Student: The target is inositol-phosphate phosphatase from Nocardia, possibly just one domain: MFGSAAFDLVCVADGRTDGCVILSNNPWDIAAGTVIVRESGGVVLDSDGSTHDIGSRHTIAGNGLTAKELVALVGLAQRESTQ

The starting design is an 88-residue minibinder: MKFQISKDIFVDIDLDLDEDRITVIISRKIKGRTRNIKLILLDSNVDDRLADKLIEALKSVFSFSGEVVKMLAEMFRYKKEQEAAAAQ

This is the structural model for those sequences.
Amino acid sequence: MFGSAAFDLVCVADGRTDGCVILSNNPWDIAAGTVIVRESGGVVLDSDGSTHDIGSRHTIAGNGLTAKELVALVGLAQRESTQ
Amino acid sequence: MKFQISKDIFVDIDLDLDEDRITVIISRKIKGRTRNIKLILLDSNVDDRLADKLIEALKSVFSFSGEVVKMLAEMFRYKKEQEAAAAQ
């Protein structure tokens, strides 16, 4: 039932990984994983730090400070890629 | 393929043709615990420049060696060649 992006988010939720970044996403494929991460106490954000929703461009998930660190990393990359 | 970047930091880079993606797992040992961060670069055709800049940011933060950067570049090139061949 789950696509590979949903499986990556489940891995964050169950602690196999501390965080993940998905740069190419279909929000519909990610919706189930997002619920699971949030129910486990994690967060799922867009690359600009906003709460992840169906219009988001990227998917960043993690526990606590990990997601914030990843947003900062991707944000740096985004600023440099638009020069 | 796994690279040791420093005493406590490893990077594992994998190309999964069945899932059509490149993954990078950064493992860092902190006070006896291992922290894993997974990056999934599923579709670099949409924004190759963002993927390149994310790799450069990782290099800066985690001190990736030139060999790691070269391997990532080769994996992206190989993936694009396979996509082009399949489209024809």
């Amino acid at each position: 039932m789950f696509g590979s992006a949903a499986f990556d988010l489940v891995c964050v939720a169950d602690g196999r990984t501390d965080g993940c970044v998905i740069l190419s996403n279909n929000p519909w494929d990610i919706a189930a994983g997002t619920v699971i991460v949030r129910e486990s106490g994690g967060v799922v954000l867009d690359s600009d730090g906003s709460t992840h929703d169906i219009g988001s461009r990227h998917t960043i998930a993690g526990n606590g400070l990990t997601a914030k660190e990843l947003v900062a990393l991707v944000g740096l990359a985004q600023r440099e890629s638009t020069q | 393929m796994k690279f040791q970047i420093s005493k406590d930091i490893f990077v594992d880079i994998d190309l999964d043709l069945d899932e059509d993606r490149i993954t990078v797992i950064i493992s860092r040992k902190i006070k006896g615990r291992t922290r894993n961060i997974k990056l999934i670069l599923l579709d670099s055709n949409v924004d190759d420049r963002l993927a390149d800049k994310l790799i450069e940011a990782l290099k800066s933060v985690f001190s990736f060696s030139g060999e790691v950067v070269k391997m990532l570049a080769e994996m992206f090139r190989y993936k694009k060649e396979q996509e082009a061949a399949a489209a024809q």

How does it sit?

Tutor: The binder's fourth strand pairs with the target backbone from Asp18 to Val21, while its helix lies against the target helix bearing Leu73 and Ala77. Binder Arg21 and Lys38 form salt bridges to target Asp8, and binder Arg35 to target Glu69. All structures and outcomes here come from computation, not experiment.

Student: What does F62Y do?

Tutor: The predicted effect is strongly positive, making this variant the incumbent. Binder helix residue Phe62 has no stable contact, and tyrosine only grazes target Leu70, which hardly explains the gain. New contacts elsewhere may contribute, including a salt bridge from binder Arg35 to target Asp18.

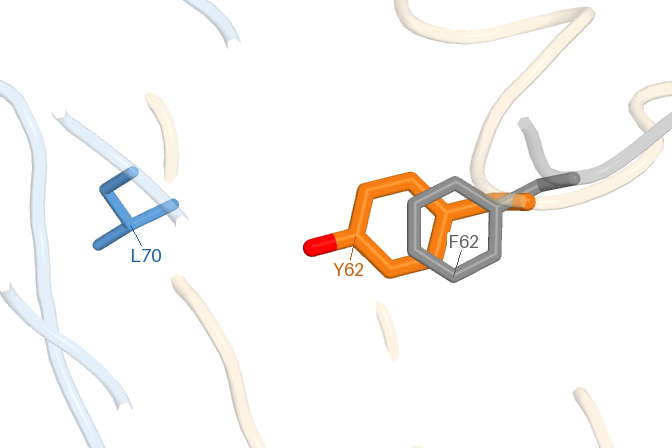
F62Y beside target Leu70, with the old side chain gray, the new one orange and target residues blue. Throughout, dashed lines are the polar contacts of just the one model drawn; only those that persist from model to model count as bonds in the text.

Student: And K53N?

Tutor: It is predicted to be neutral, so the incumbent stays. Binder helix residue Lys53 lies against target Ala77, Glu80 and Ser81. Asparagine keeps only Ala77 but hydrogen-bonds to its backbone, perhaps an even trade.

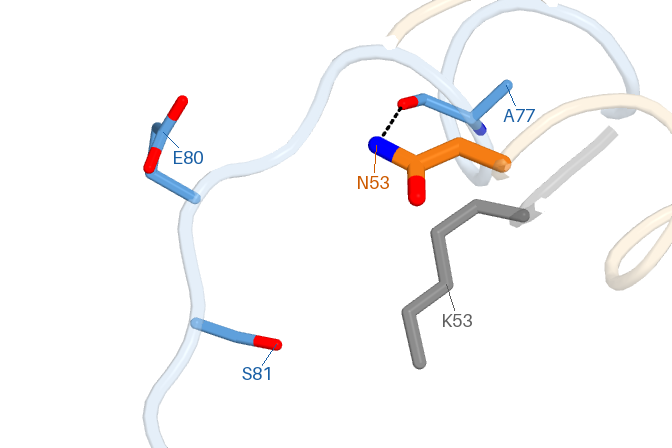
K53N with target Ala77, Glu80 and Ser81.

Student: What about I37M/L39N?

Tutor: The pair is expected to hurt badly. On the binder strand, position 37 leaves target Leu70 and merely brushes Asp18, while position 39 trades target Val21 for Thr17 and a backbone bond with Gly19. The strand pairing seems to slip, though neither substitution is isolated.

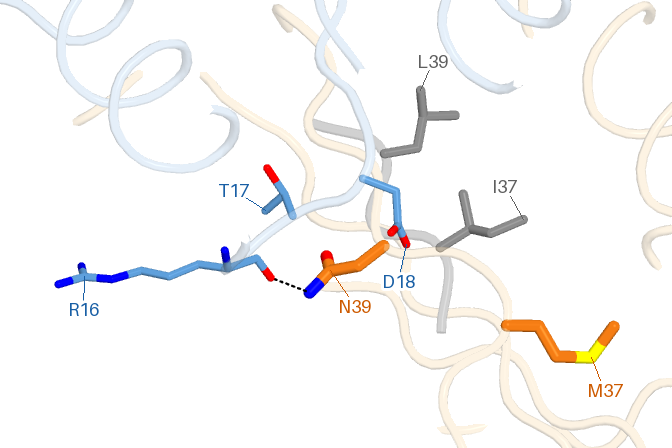
I37M/L39N with target Arg16, Thr17 and Asp18, the old binder overlaid on the new pose.

Student: How does V61F fare?

Tutor: It is expected to help, and joins F62Y in the incumbent. Valine on the binder helix touches target Leu73, whereas phenylalanine also reaches Ala72, plausibly burying more nonpolar surface.

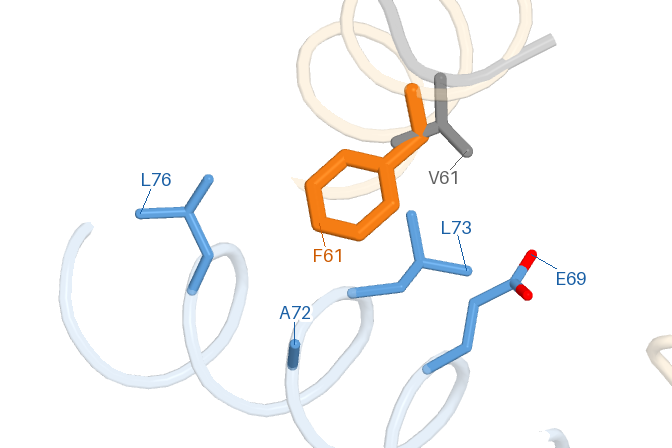
V61F with target Glu69, Ala72, Leu73 and Leu76.

Student: And I40H/K53Y?

Tutor: The predicted effect is strongly negative. Binder Ile40 rests against target Asp8 and Ile22, with backbone bonds to Val21 and Leu23. Histidine hydrogen-bonds to Asp8 but loses the Leu23 bond. Binder Tyr53 keeps lysine's partners, so the strand is the likelier cause, though either substitution could contribute.

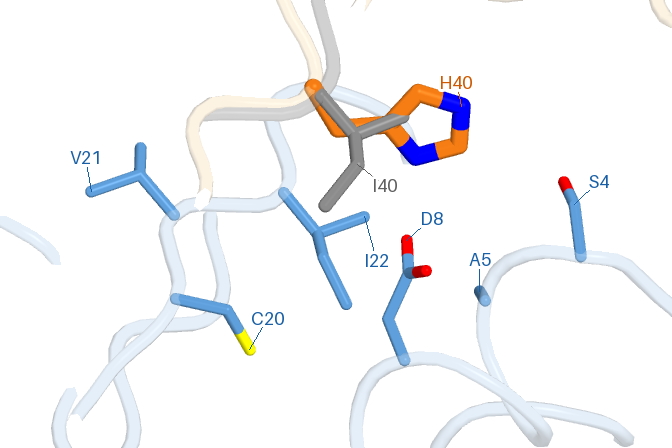
I40H with target Ser4, Ala5, Asp8, Cys20, Val21 and Ile22.

Student: What happens with L58T?

Tutor: This substitution is expected to hurt greatly. Leu58 on the binder helix sits against target Leu73, which threonine scarcely reaches. A short, polar side chain probably covers this hydrophobic patch poorly.

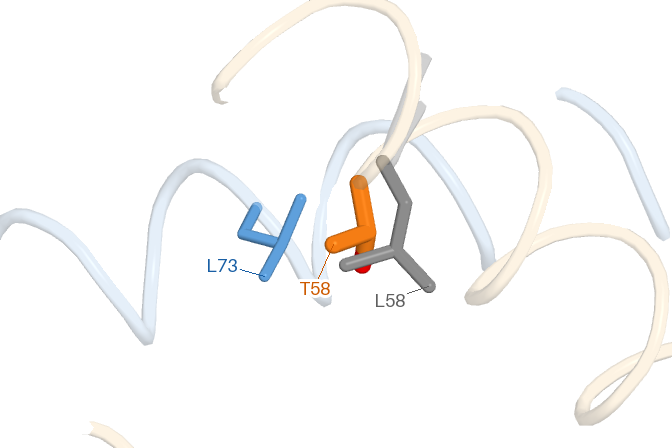
L58T with target Leu73.

Student: What about I40V?

Tutor: Its predicted effect is negative. The binder's valine still touches target Ile22 and pairs with Val21, but loses the Asp8 contact and the Leu23 backbone bond. Isoleucine's extra carbon may help seat the strand.

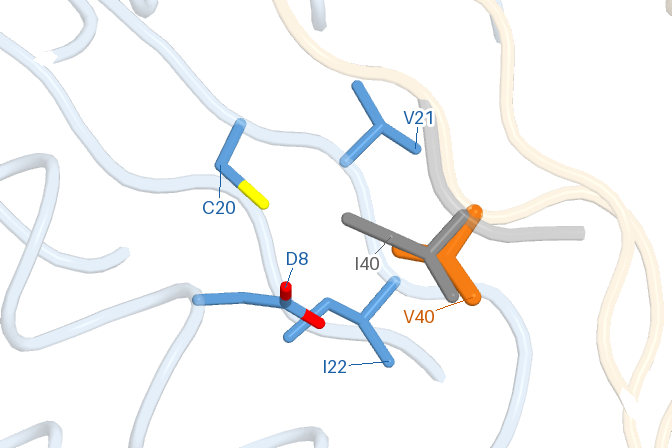
I40V with target Asp8, Cys20, Val21 and Ile22.

Student: And L54N?

Tutor: The prediction is strongly negative. Leu54 on the binder helix contacts target Ala77 in the incumbent. The variant cannot be placed reliably, so its contacts are unknown, but burying a polar amide between the helices is plausibly costly.

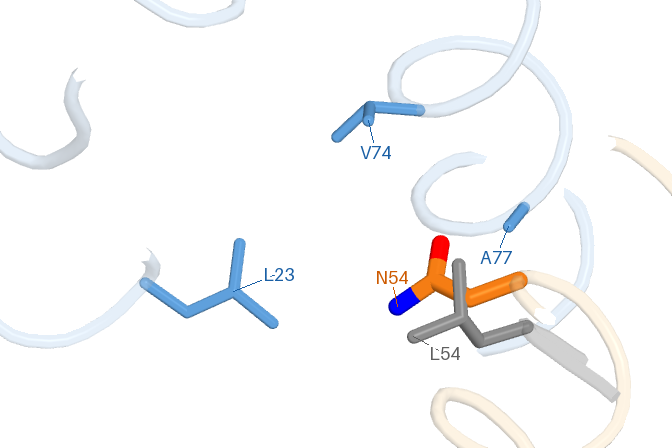
L54N with target Leu23, Val74 and Ala77.

Student: What does R49K do?

Tutor: It is expected to hurt. Binder helix residue Arg49 touches target Ser81 and hydrogen-bonds to its backbone. Lysine keeps the contact without the bond, perhaps lacking the reach of arginine's guanidinium group.

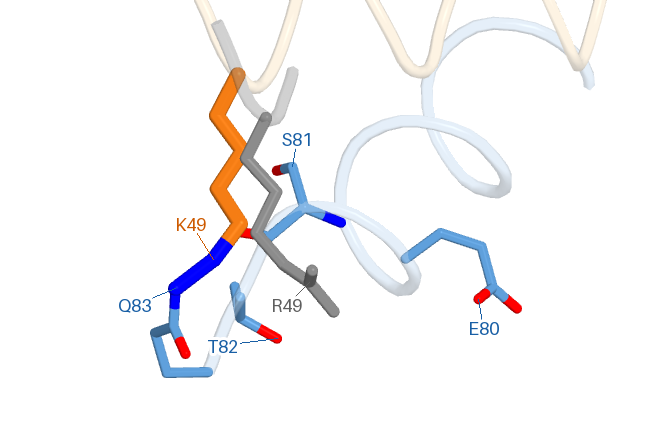
R49K with target Glu80, Ser81, Thr82 and Gln83.

Student: How about F61M?

Tutor: Here the predicted effect is negative. The binder's methionine retains target Leu73 but gives up Ala72. Valine also misses Ala72, suggesting that the broad ring suits this surface better than either aliphatic shape.

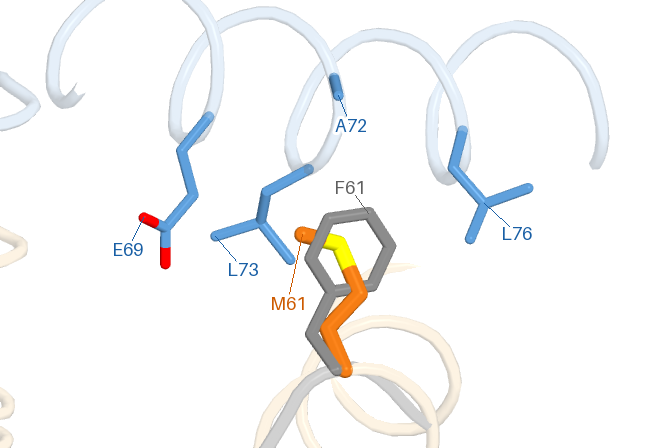
F61M with target Glu69, Ala72, Leu73 and Leu76.

Student: And R35K/R49L?

Tutor: Together they are expected to hurt severely. On the binder strand, Lys35 preserves arginine's links to target Asp18, Thr66 and Glu69. Binder Leu49 still touches target Ser81 but cannot hydrogen-bond to it through its side chain. That echoes R49K, but does not establish which substitution makes this drop larger.

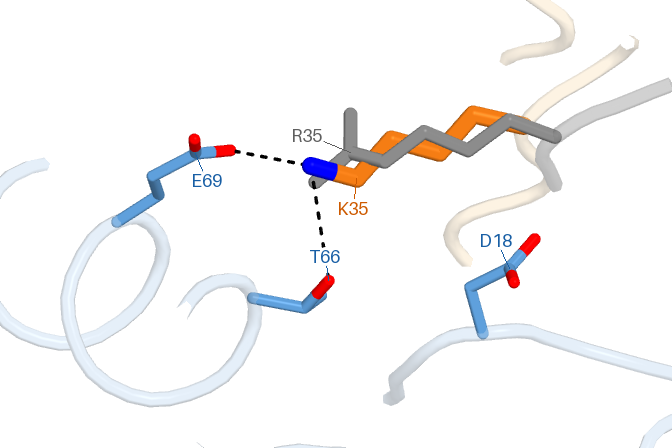
R35K with target Asp18, Thr66 and Glu69.

Student: What happens with L58F?

Tutor: The prediction is negative. Phenylalanine keeps target Leu73 and adds Leu70, but binder Phe61 loses target Ala72, and binder Tyr62 no longer lies against target Glu69. The ring may crowd its neighbors. With threonine also disfavored, leucine appears to fit the space.

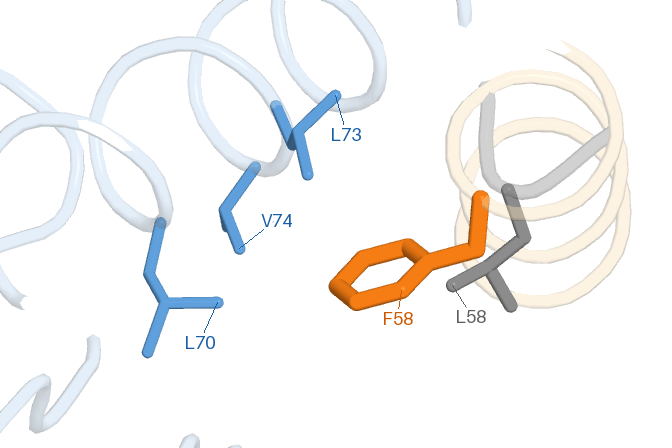
L58F with target Leu70, Leu73 and Val74.

Student: What about L42D/L50F?

Tutor: This variant is expected to help greatly, and both substitutions enter the incumbent. In a binder loop, Leu42 simply touches target Ser24, whereas aspartate adds hydrogen bonds to that serine and to the backbone of Leu23 and Ser24. On the binder helix, Leu50 contacts target Ala77 and Ser81, and phenylalanine extends this to Leu23, Val74 and Gln78. Polar anchoring and fuller packing could both matter, but their shares cannot be separated.

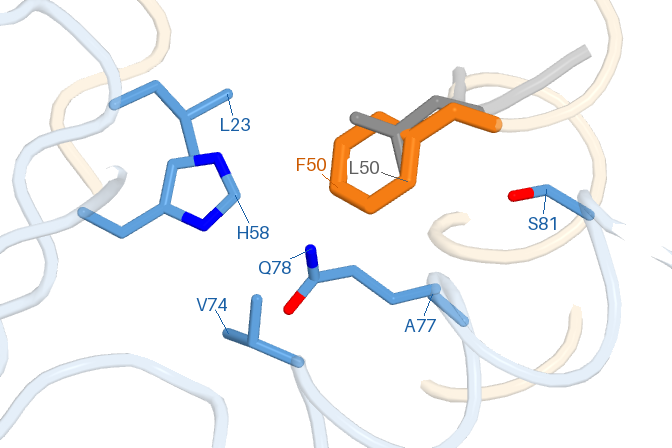
L50F with target Leu23, His58, Val74, Ala77, Gln78 and Ser81.

Student: And K38Q/K53R?

Tutor: The predicted effect is negative. Binder Gln38 maintains the strand pairing but, being neutral, loses the salt bridge to target Asp8. Binder Arg53 leaves target Glu80 and Ser81 and bonds to the backbone of Ala77 and Arg79. Either change could be responsible.

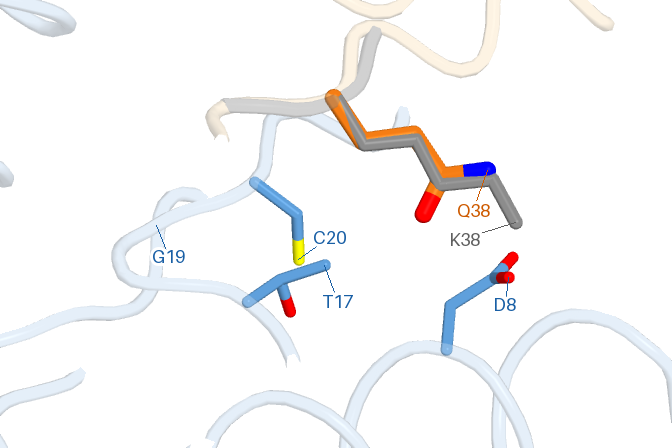
K38Q with target Asp8, Thr17, Gly19 and Cys20.

Student: How does I37V/K38I fare?

Tutor: It is expected to hurt considerably. Binder position 37 shifts from target Gly19 to Leu70. Binder Ile38 keeps the backbone pairing and touches target Thr17 and Cys20, but forfeits the Asp8 salt bridge. Both variants lacking Lys38 suffer, hinting that its charge matters, although each carries another substitution.

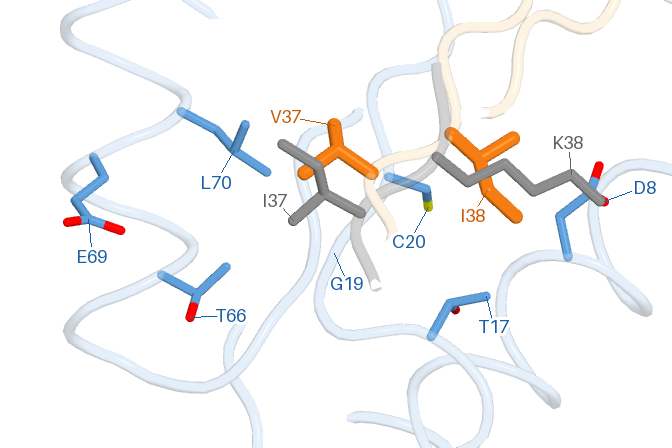
I37V/K38I with target Asp8, Thr17, Gly19, Cys20 and Leu70 among the residues shown.

Student: What does D42H do?

Tutor: Its predicted effect is negative. The binder's histidine stays against target Ser24 but loses the hydrogen bonds to Leu23 and Ser24. A compact carboxylate probably accepts bonds from this target loop more readily than an imidazole ring.

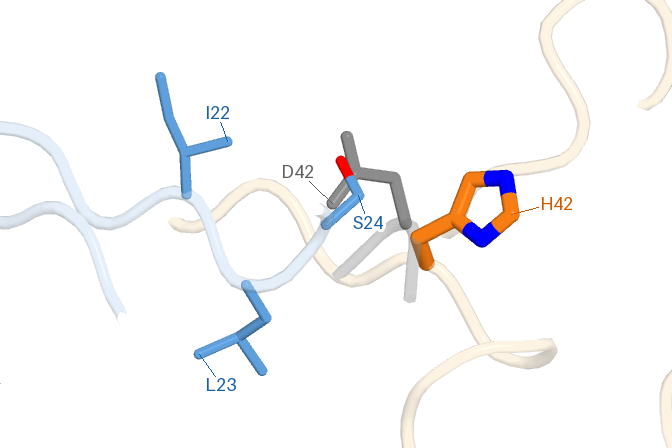
D42H with target Ile22, Leu23 and Ser24.

Student: Which design comes out best overall?

Tutor: The incumbent carrying L42D/L50F/V61F/F62Y is predicted to be far better than the start, with a confidently modelled interface: MKFQISKDIFVDIDLDLDEDRITVIISRKIKGRTRNIKLILDDSNVDDRFADKLIEALKSFYSFSGEVVKMLAEMFRYKKEQEAAAAQ

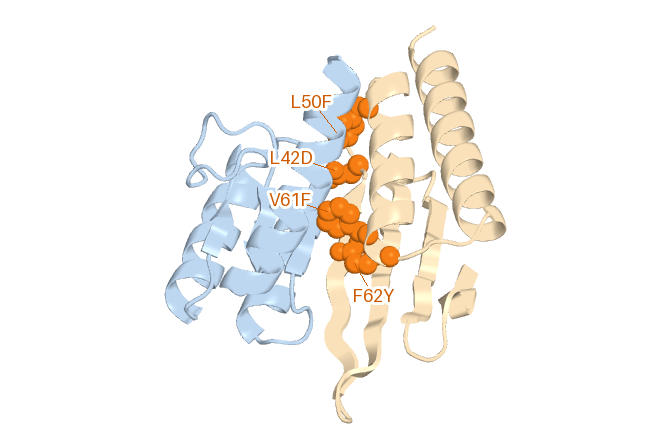
The final complex, with the target pale blue, the binder pale orange and the substituted side chains as orange spheres.

Student: So what does this target want from a binder?

Tutor: The predictions favor a strand paired along target Asp18 to Leu23, with isoleucine at binder position 40 and, probably, positive side chains at 35 and 38 facing target Glu69 and Asp8. In the following loop, they favor a compact hydrogen-bond acceptor, binder Asp42, beside target Ser24.

On the binder helix, they favor leucines at 54 and 58 and aromatic rings at 61 and probably 50, covering the target surface around Leu73 and Ala77. Hydrogen bonds flank that patch in the final model, from binder Tyr62 to target Glu69 and from binder Arg49 to the backbone of target Gln83. The predictions argue against small polar residues at binder positions 54 and 58, extra bulk at 58, shortening Ile40, replacing Arg49, and changes that disturb the strand pairing or its salt bridge to target Asp8.